Scientist: The target is a DsrH/TusB family sulfur metabolism protein from Psychrosphaera. Its site spans helices, strands and loops, and faces two helices of a 67-residue minibinder.

Target sequence: MNQTTLHLIFSPDAWTKAKPLVDVNDQVLLLQDAVYLVAKNDLGHNCKQVFVRQLDMSARNIHPAADYIVIDDTKWVELTTAAHNLISW

Starting binder: MSEAERRRMESNLNEAISTPEREIANYERLLKELDDSSDDDKKKRKIYEADKESLKRIKELYKAQLN

Modelled complex:
């Protein structure tokens, strides 16, 4: 059974710290100021599942590139409960 | 669901609740530091207050899952 980690990224600085530790099969959720990273499509990582929180993007007037999955808070809770591990950065 | 799976889910939810609490406190500090003399600080205040209120909602959703 494969172990999946959900990484909660709360800022661009947090992504800098998390990036070397994210597996390609992990899940990344960009939150708060970290959503600015999707405006330029500039994560620099080949993670297959990158989520962005809709409310954080709306508050900052940002629209992500097509490769990002936009989620609401219900989905955020679902991802948290389904993950094997959770790391907040 | 197995007992081990339940314990893992509860551990994730407990960690998930502590993160909004940390970020709410951080936003309260940032809001105290703002100087509303510029348009940039006024925009930041709106964003920070929205972020803080939204974190309160997600914290309550996590608590509901534990009960």
């Amino acid at each position: 059974m494969n172990q999946t980690t959900l990484h909660l990224i709360f800022s661009p600085d947090a992504w800098t710290k998390a990036k070397p530790l994210v597996d390609v099969n992990d899940q990344v959720l960009l939150l708060q100021d970290a959503v600015y990273l999707v405006a330029k499509n500039d994560l620099g990582h080949n993670c297959k599942q990158v989520f962005v929180r809709q409310l954080d993007m709306s508050a900052r007037n940002i629209h992500p590139a097509a490769d990002y999955i936009v989620i609401d808070d219900t989905k955020w809770v679902e991802l948290t409960t389904a993950a094997h591990n959770l790391i907040s950065w | 669901m197995s007992e081990a799976e339940r314990r893992r889910m509860e551990s994730n939810l407990n960690e998930a609740i502590s993160t909004p609490e940390r970020e709410i406190a951080n936003y309260e500090r940032l809001l105290k530091e703002l100087d509303d003399s510029s348009d940039d600080d006024k925009k930041k205040r709106k964003i920070y207050e929205a972020d803080k209120e939204s974190l309160k909602r997600i914290k309550e959703l996590y608590k509901a899952q534990l009960n």

How do they fit together?

Colleague: The structures and changes in binding are all computed predictions, not measurements. The binder's first helix runs past target T80, T81, H84, L86 and S88 toward F10 and Q32. Its second helix meets the target's charged R53, D56 and R60, and a helical face carrying D73, W76, V77 and T80.

Scientist: What does I58V do in the binder's second helix?

Colleague: By the model, binding is about as likely as before. Valine is one carbon smaller but still rests against target D73 and W76. The starting sequence remains the working design.

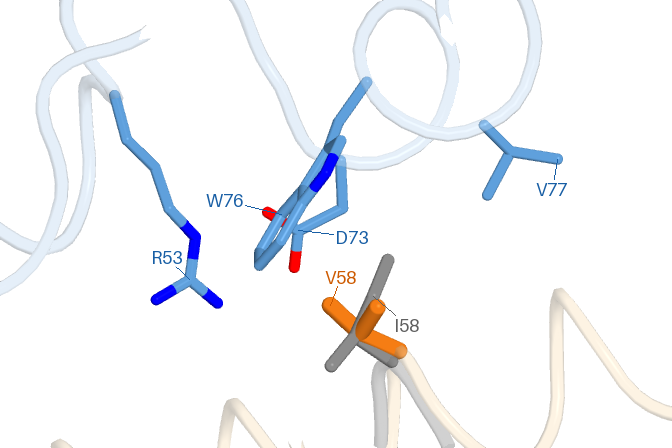
I58V near target R53, D73, W76 and V77, with the old side chain gray, the new one orange and target residues blue. Dashes in these pictures mark polar contacts in a single prediction; the text counts only contacts that most of the models share.

Scientist: And Y62F, a turn further along?

Colleague: That variant is far more likely to bind, by the model, and becomes the working design. Tyrosine hydrogen-bonds to target W76 and T80. Phenylalanine gives up those bonds but keeps the ring against W76, V77 and T80, which suggests this largely nonpolar patch prefers not to bury a hydroxyl. Elsewhere, binder E23 gains a hydrogen bond to target Q32, binder R57 is no longer near the like-charged target R53, and binder L61 loses touch with target V77.

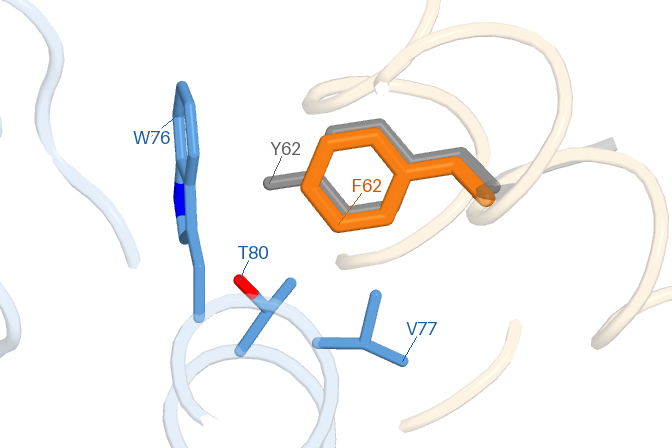
Y62F beside target W76, V77 and T80.

Scientist: What about I58V with F62 in place?

Colleague: The predicted chance of binding again hardly moves. Either side chain reaches target D73 and W76, and I58 stays.

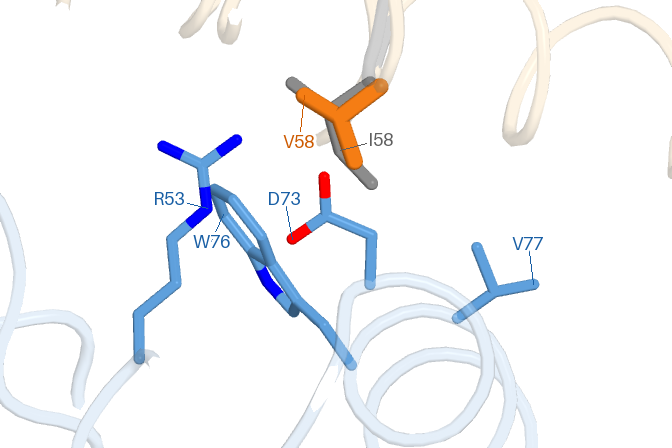
I58V among target R53, D73, W76 and V77.

Scientist: How does D51Q fare, also in the second helix?

Colleague: It is no more or less likely to bind in the model, so D51 stays. Aspartate forms a salt bridge with target R60 but lies near the negative D56. Glutamine trades both for a hydrogen bond to target Q32. The first helix gains contacts around target L86 to S88 and loses some at F10 and Q32, so the effects may cancel.

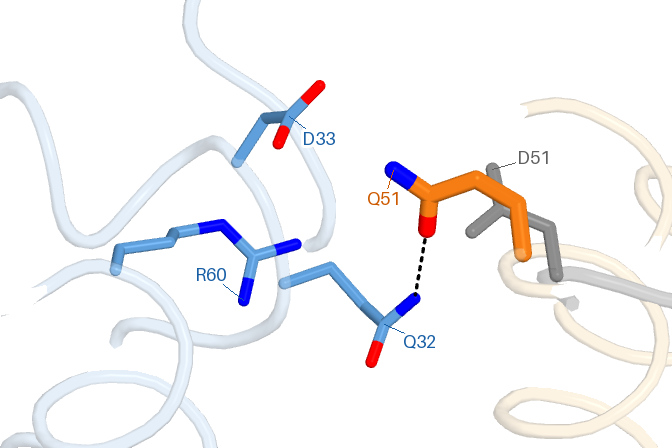
D51Q with target Q32, D33 and R60, the old binder laid onto the new pose.

Scientist: And the substitution I58A?

Colleague: The model finds binding about equally likely. Alanine loses target D73 but still touches W76, so bulk here seems dispensable. The working design keeps isoleucine.

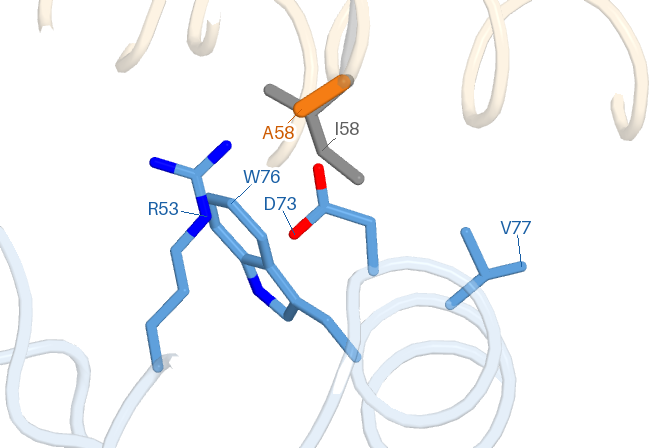
I58A near target R53, D73, W76 and V77.

Scientist: What happens with D51E?

Colleague: Binding becomes less likely, by the model, and the substitution is dropped. Glutamate keeps the salt bridge to target R60, remains near D56 and adds a hydrogen bond to Q32. However, binder E23 loses its contacts with target F10 and Q32, and binder Y27 no longer leans on Q32. The longer acid may unsettle these neighbors, despite gains at target L86 and S88.

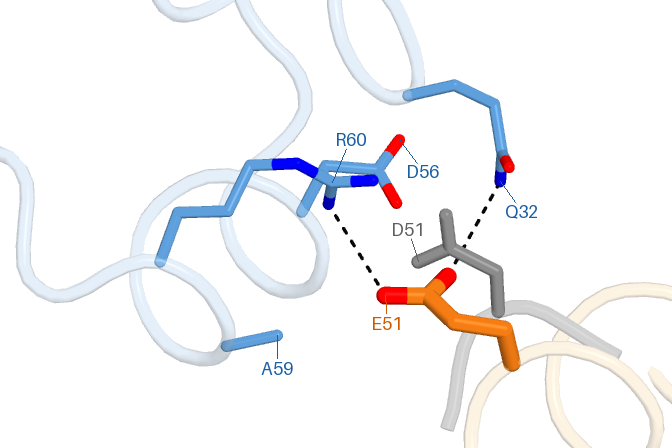
D51E beside target Q32, D56, A59 and R60.

Scientist: How about F62M?

Colleague: Its modelled likelihood of binding is about the same, and F62 stays. Methionine covers the same target W76, V77 and T80, while binder N12 picks up target L86. Nonpolar character apparently matters more here than an aromatic ring.

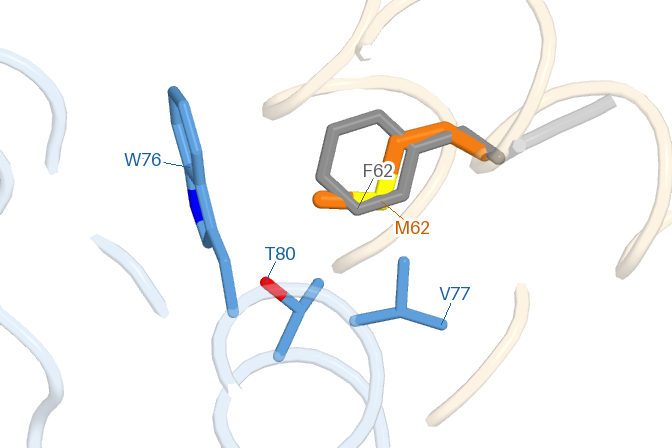
F62M against target W76, V77 and T80.

Scientist: What does I47W do, earlier in the second helix?

Colleague: The model makes it far less likely to bind, so I47 is retained. Isoleucine lies against target R60, whereas tryptophan meets Y36 instead. Binder E23 and Y27 lose their hydrogen bonds to target Q32, and E23 leaves target F10, though contacts form at L86 and S88. The large ring may shift how the binder sits.

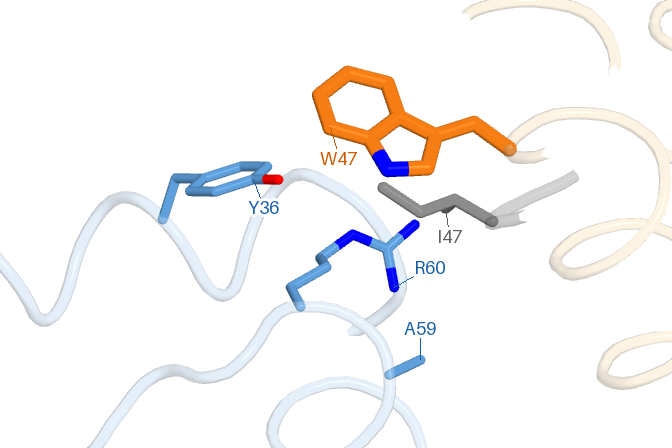
I47W with target Y36, A59 and R60.

Scientist: And F62R?

Colleague: This variant is far less likely to bind, by the model, and is set aside. Phenylalanine nestles against target W76, V77 and T80, but with arginine no reliable arrangement emerges, so there are no new contacts to interpret. Burying a charge on that patch is plausibly costly.

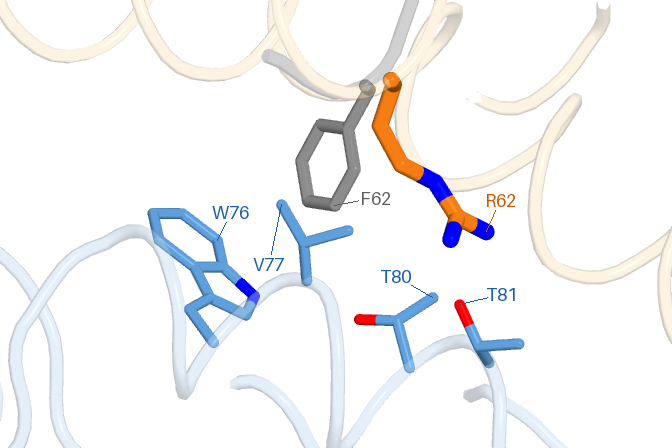
F62R near target W76, V77, T80 and T81.

Scientist: In the first helix, what about R8H?

Colleague: Predicted binding is about as likely either way. Both residues touch target H84 and hydrogen-bond to the target backbone, arginine at T81 and A83, histidine at A83 and H84. Histidine seems to do a similar job, and R8 remains.

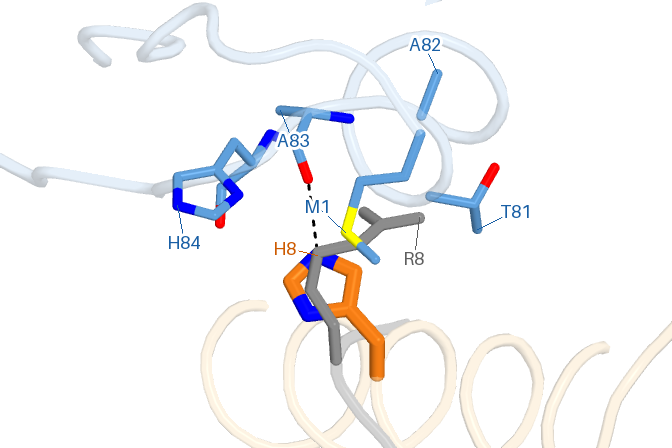
R8H beside target M1, T81, A82, A83 and H84.

Scientist: Back in the second helix, how does D51S do?

Colleague: It is less likely to bind, according to the model, so aspartate stays. Serine escapes the repulsion from target D56 but reduces the R60 salt bridge to a hydrogen bond, and binder E23 loses its bond to target Q32. The bridge alone cannot explain this position, since glutamine loses it harmlessly and glutamate keeps it yet does worse.

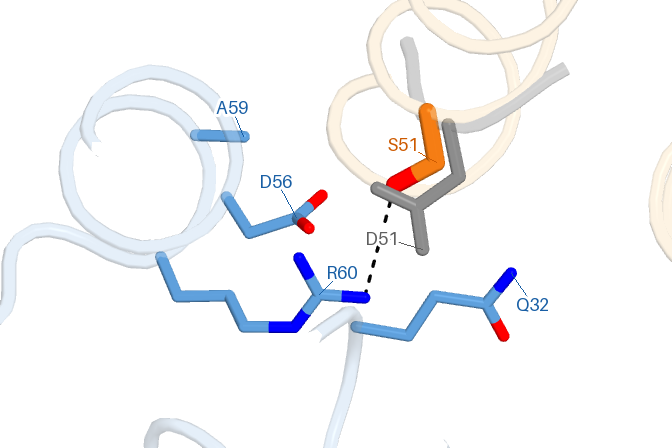
D51S among target Q32, D56, A59 and R60.

Scientist: What comes of S18A, in the first helix?

Colleague: The computed chance of binding is essentially unchanged. Neither residue makes a lasting contact with the target, and S18 is kept.

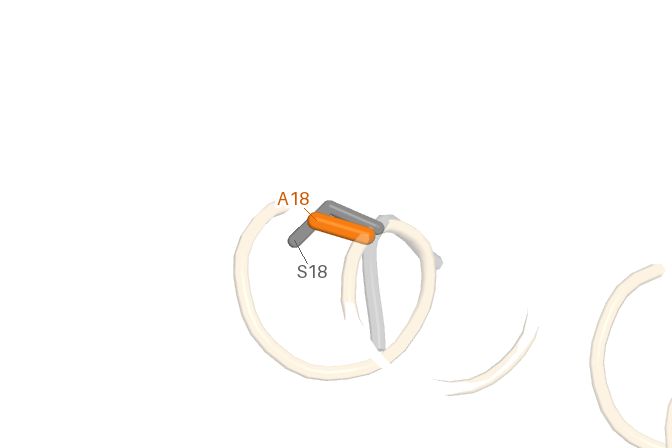
S18A, with no target residue close enough to draw.

Scientist: And P20I, two residues along?

Colleague: By the model, that variant is far more likely to bind, and it becomes the working design. Proline has no consistent target contact, isoleucine only grazes target W76, and binder N12 gains target L86. Those contacts hardly explain so large an effect, especially as the N12 contact also appears in variants that fare worse. Proline lacks the backbone NH used in helical hydrogen bonds, so replacing it may steady the first helix.

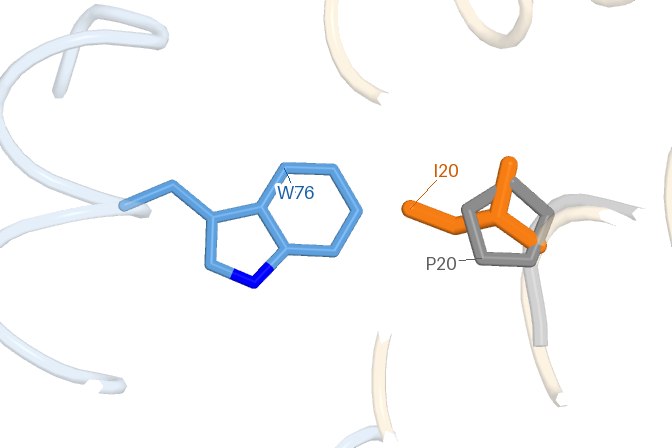
P20I near target W76.

Scientist: What does E15M do in that helix?

Colleague: It leaves binding about as likely, in the model. Methionine rests on target L86 as glutamate does, while binder N12 loses its contact there. E15 stays.

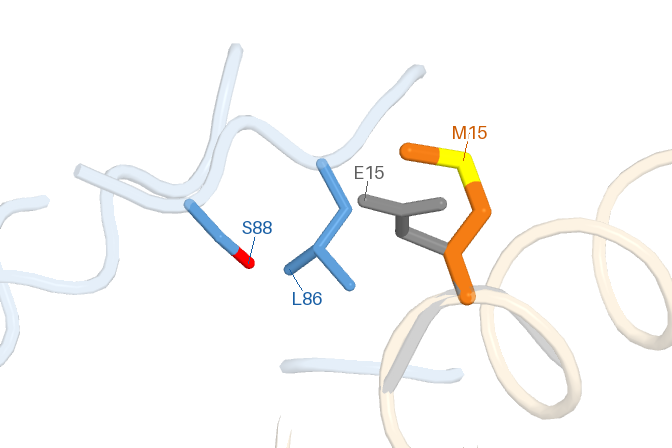
E15M beside target L86 and S88.

Scientist: How about S54A, in the second helix?

Colleague: The model rates binding as similarly likely. Alanine loses serine's side-chain hydrogen bond to target R53 but keeps the backbone one, so the hydroxyl appears optional. The substitution is not carried forward.

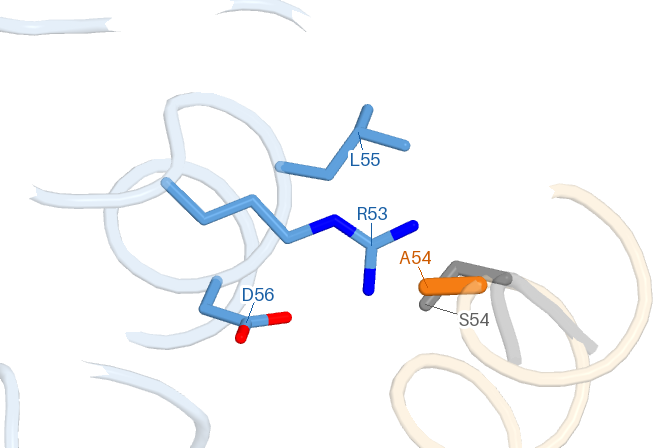
S54A with target R53, L55 and D56.

Scientist: And Y27T, in the first helix?

Colleague: Binding is predicted to be about as likely as before, and Y27 stays. Threonine still hydrogen-bonds to target Q32 without lying against it as tyrosine does, suggesting that the ring adds little.

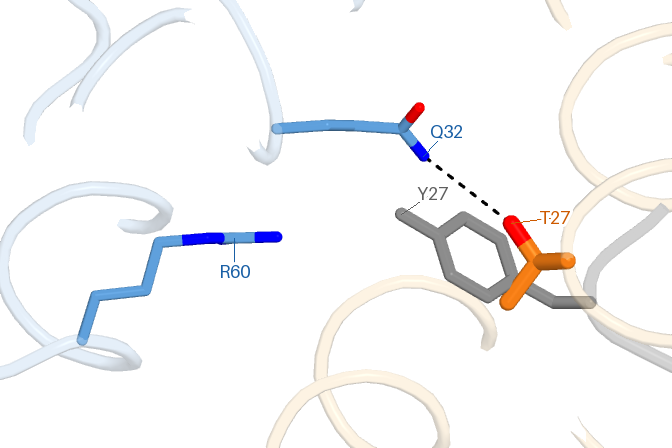
Y27T near target Q32 and R60.

Scientist: Which design comes out best overall?

Colleague: Y62F+P20I, which the model finds far more likely to bind than the starting binder, with a confidently predicted interface.

Its sequence is: MSEAERRRMESNLNEAISTIEREIANYERLLKELDDSSDDDKKKRKIYEADKESLKRIKELFKAQLN

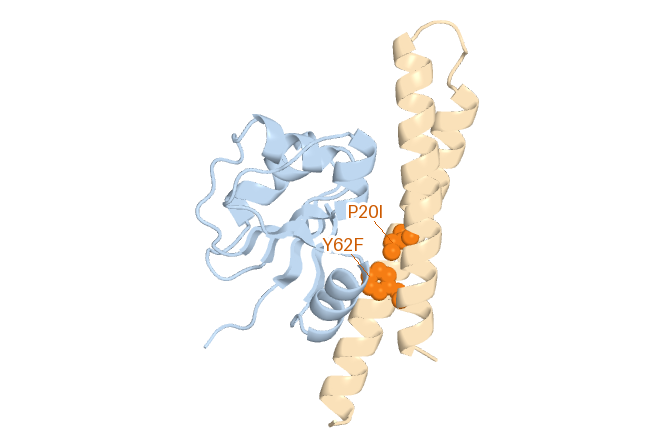
The final complex, with the target pale blue, the binder pale orange and the Y62F+P20I side chains as orange spheres.

Scientist: So what does this target want from a binder?

Colleague: The predictions favor a nonpolar side chain at binder position 62, phenylalanine or methionine, against target W76, V77 and T80. They also favor isoleucine over proline at binder position 20, perhaps for the helix's sake. Beside target R60, they support keeping binder I47, with aspartate or glutamine at 51.

Along the first helix, binder R8 and N12 hydrogen-bond to the target backbone around T80 to A83, while binder T19, E23 and Y27 reach target S88, F10 and Q32. Of these, positions 12, 19 and 23 are never varied, so their needs remain open. Binder positions 8, 15, 18, 27, 54 and 58 tolerate the substitutions tried, with no clear gain. The predictions advise against tyrosine and especially arginine at 62, tryptophan at 47, and glutamate or serine at 51.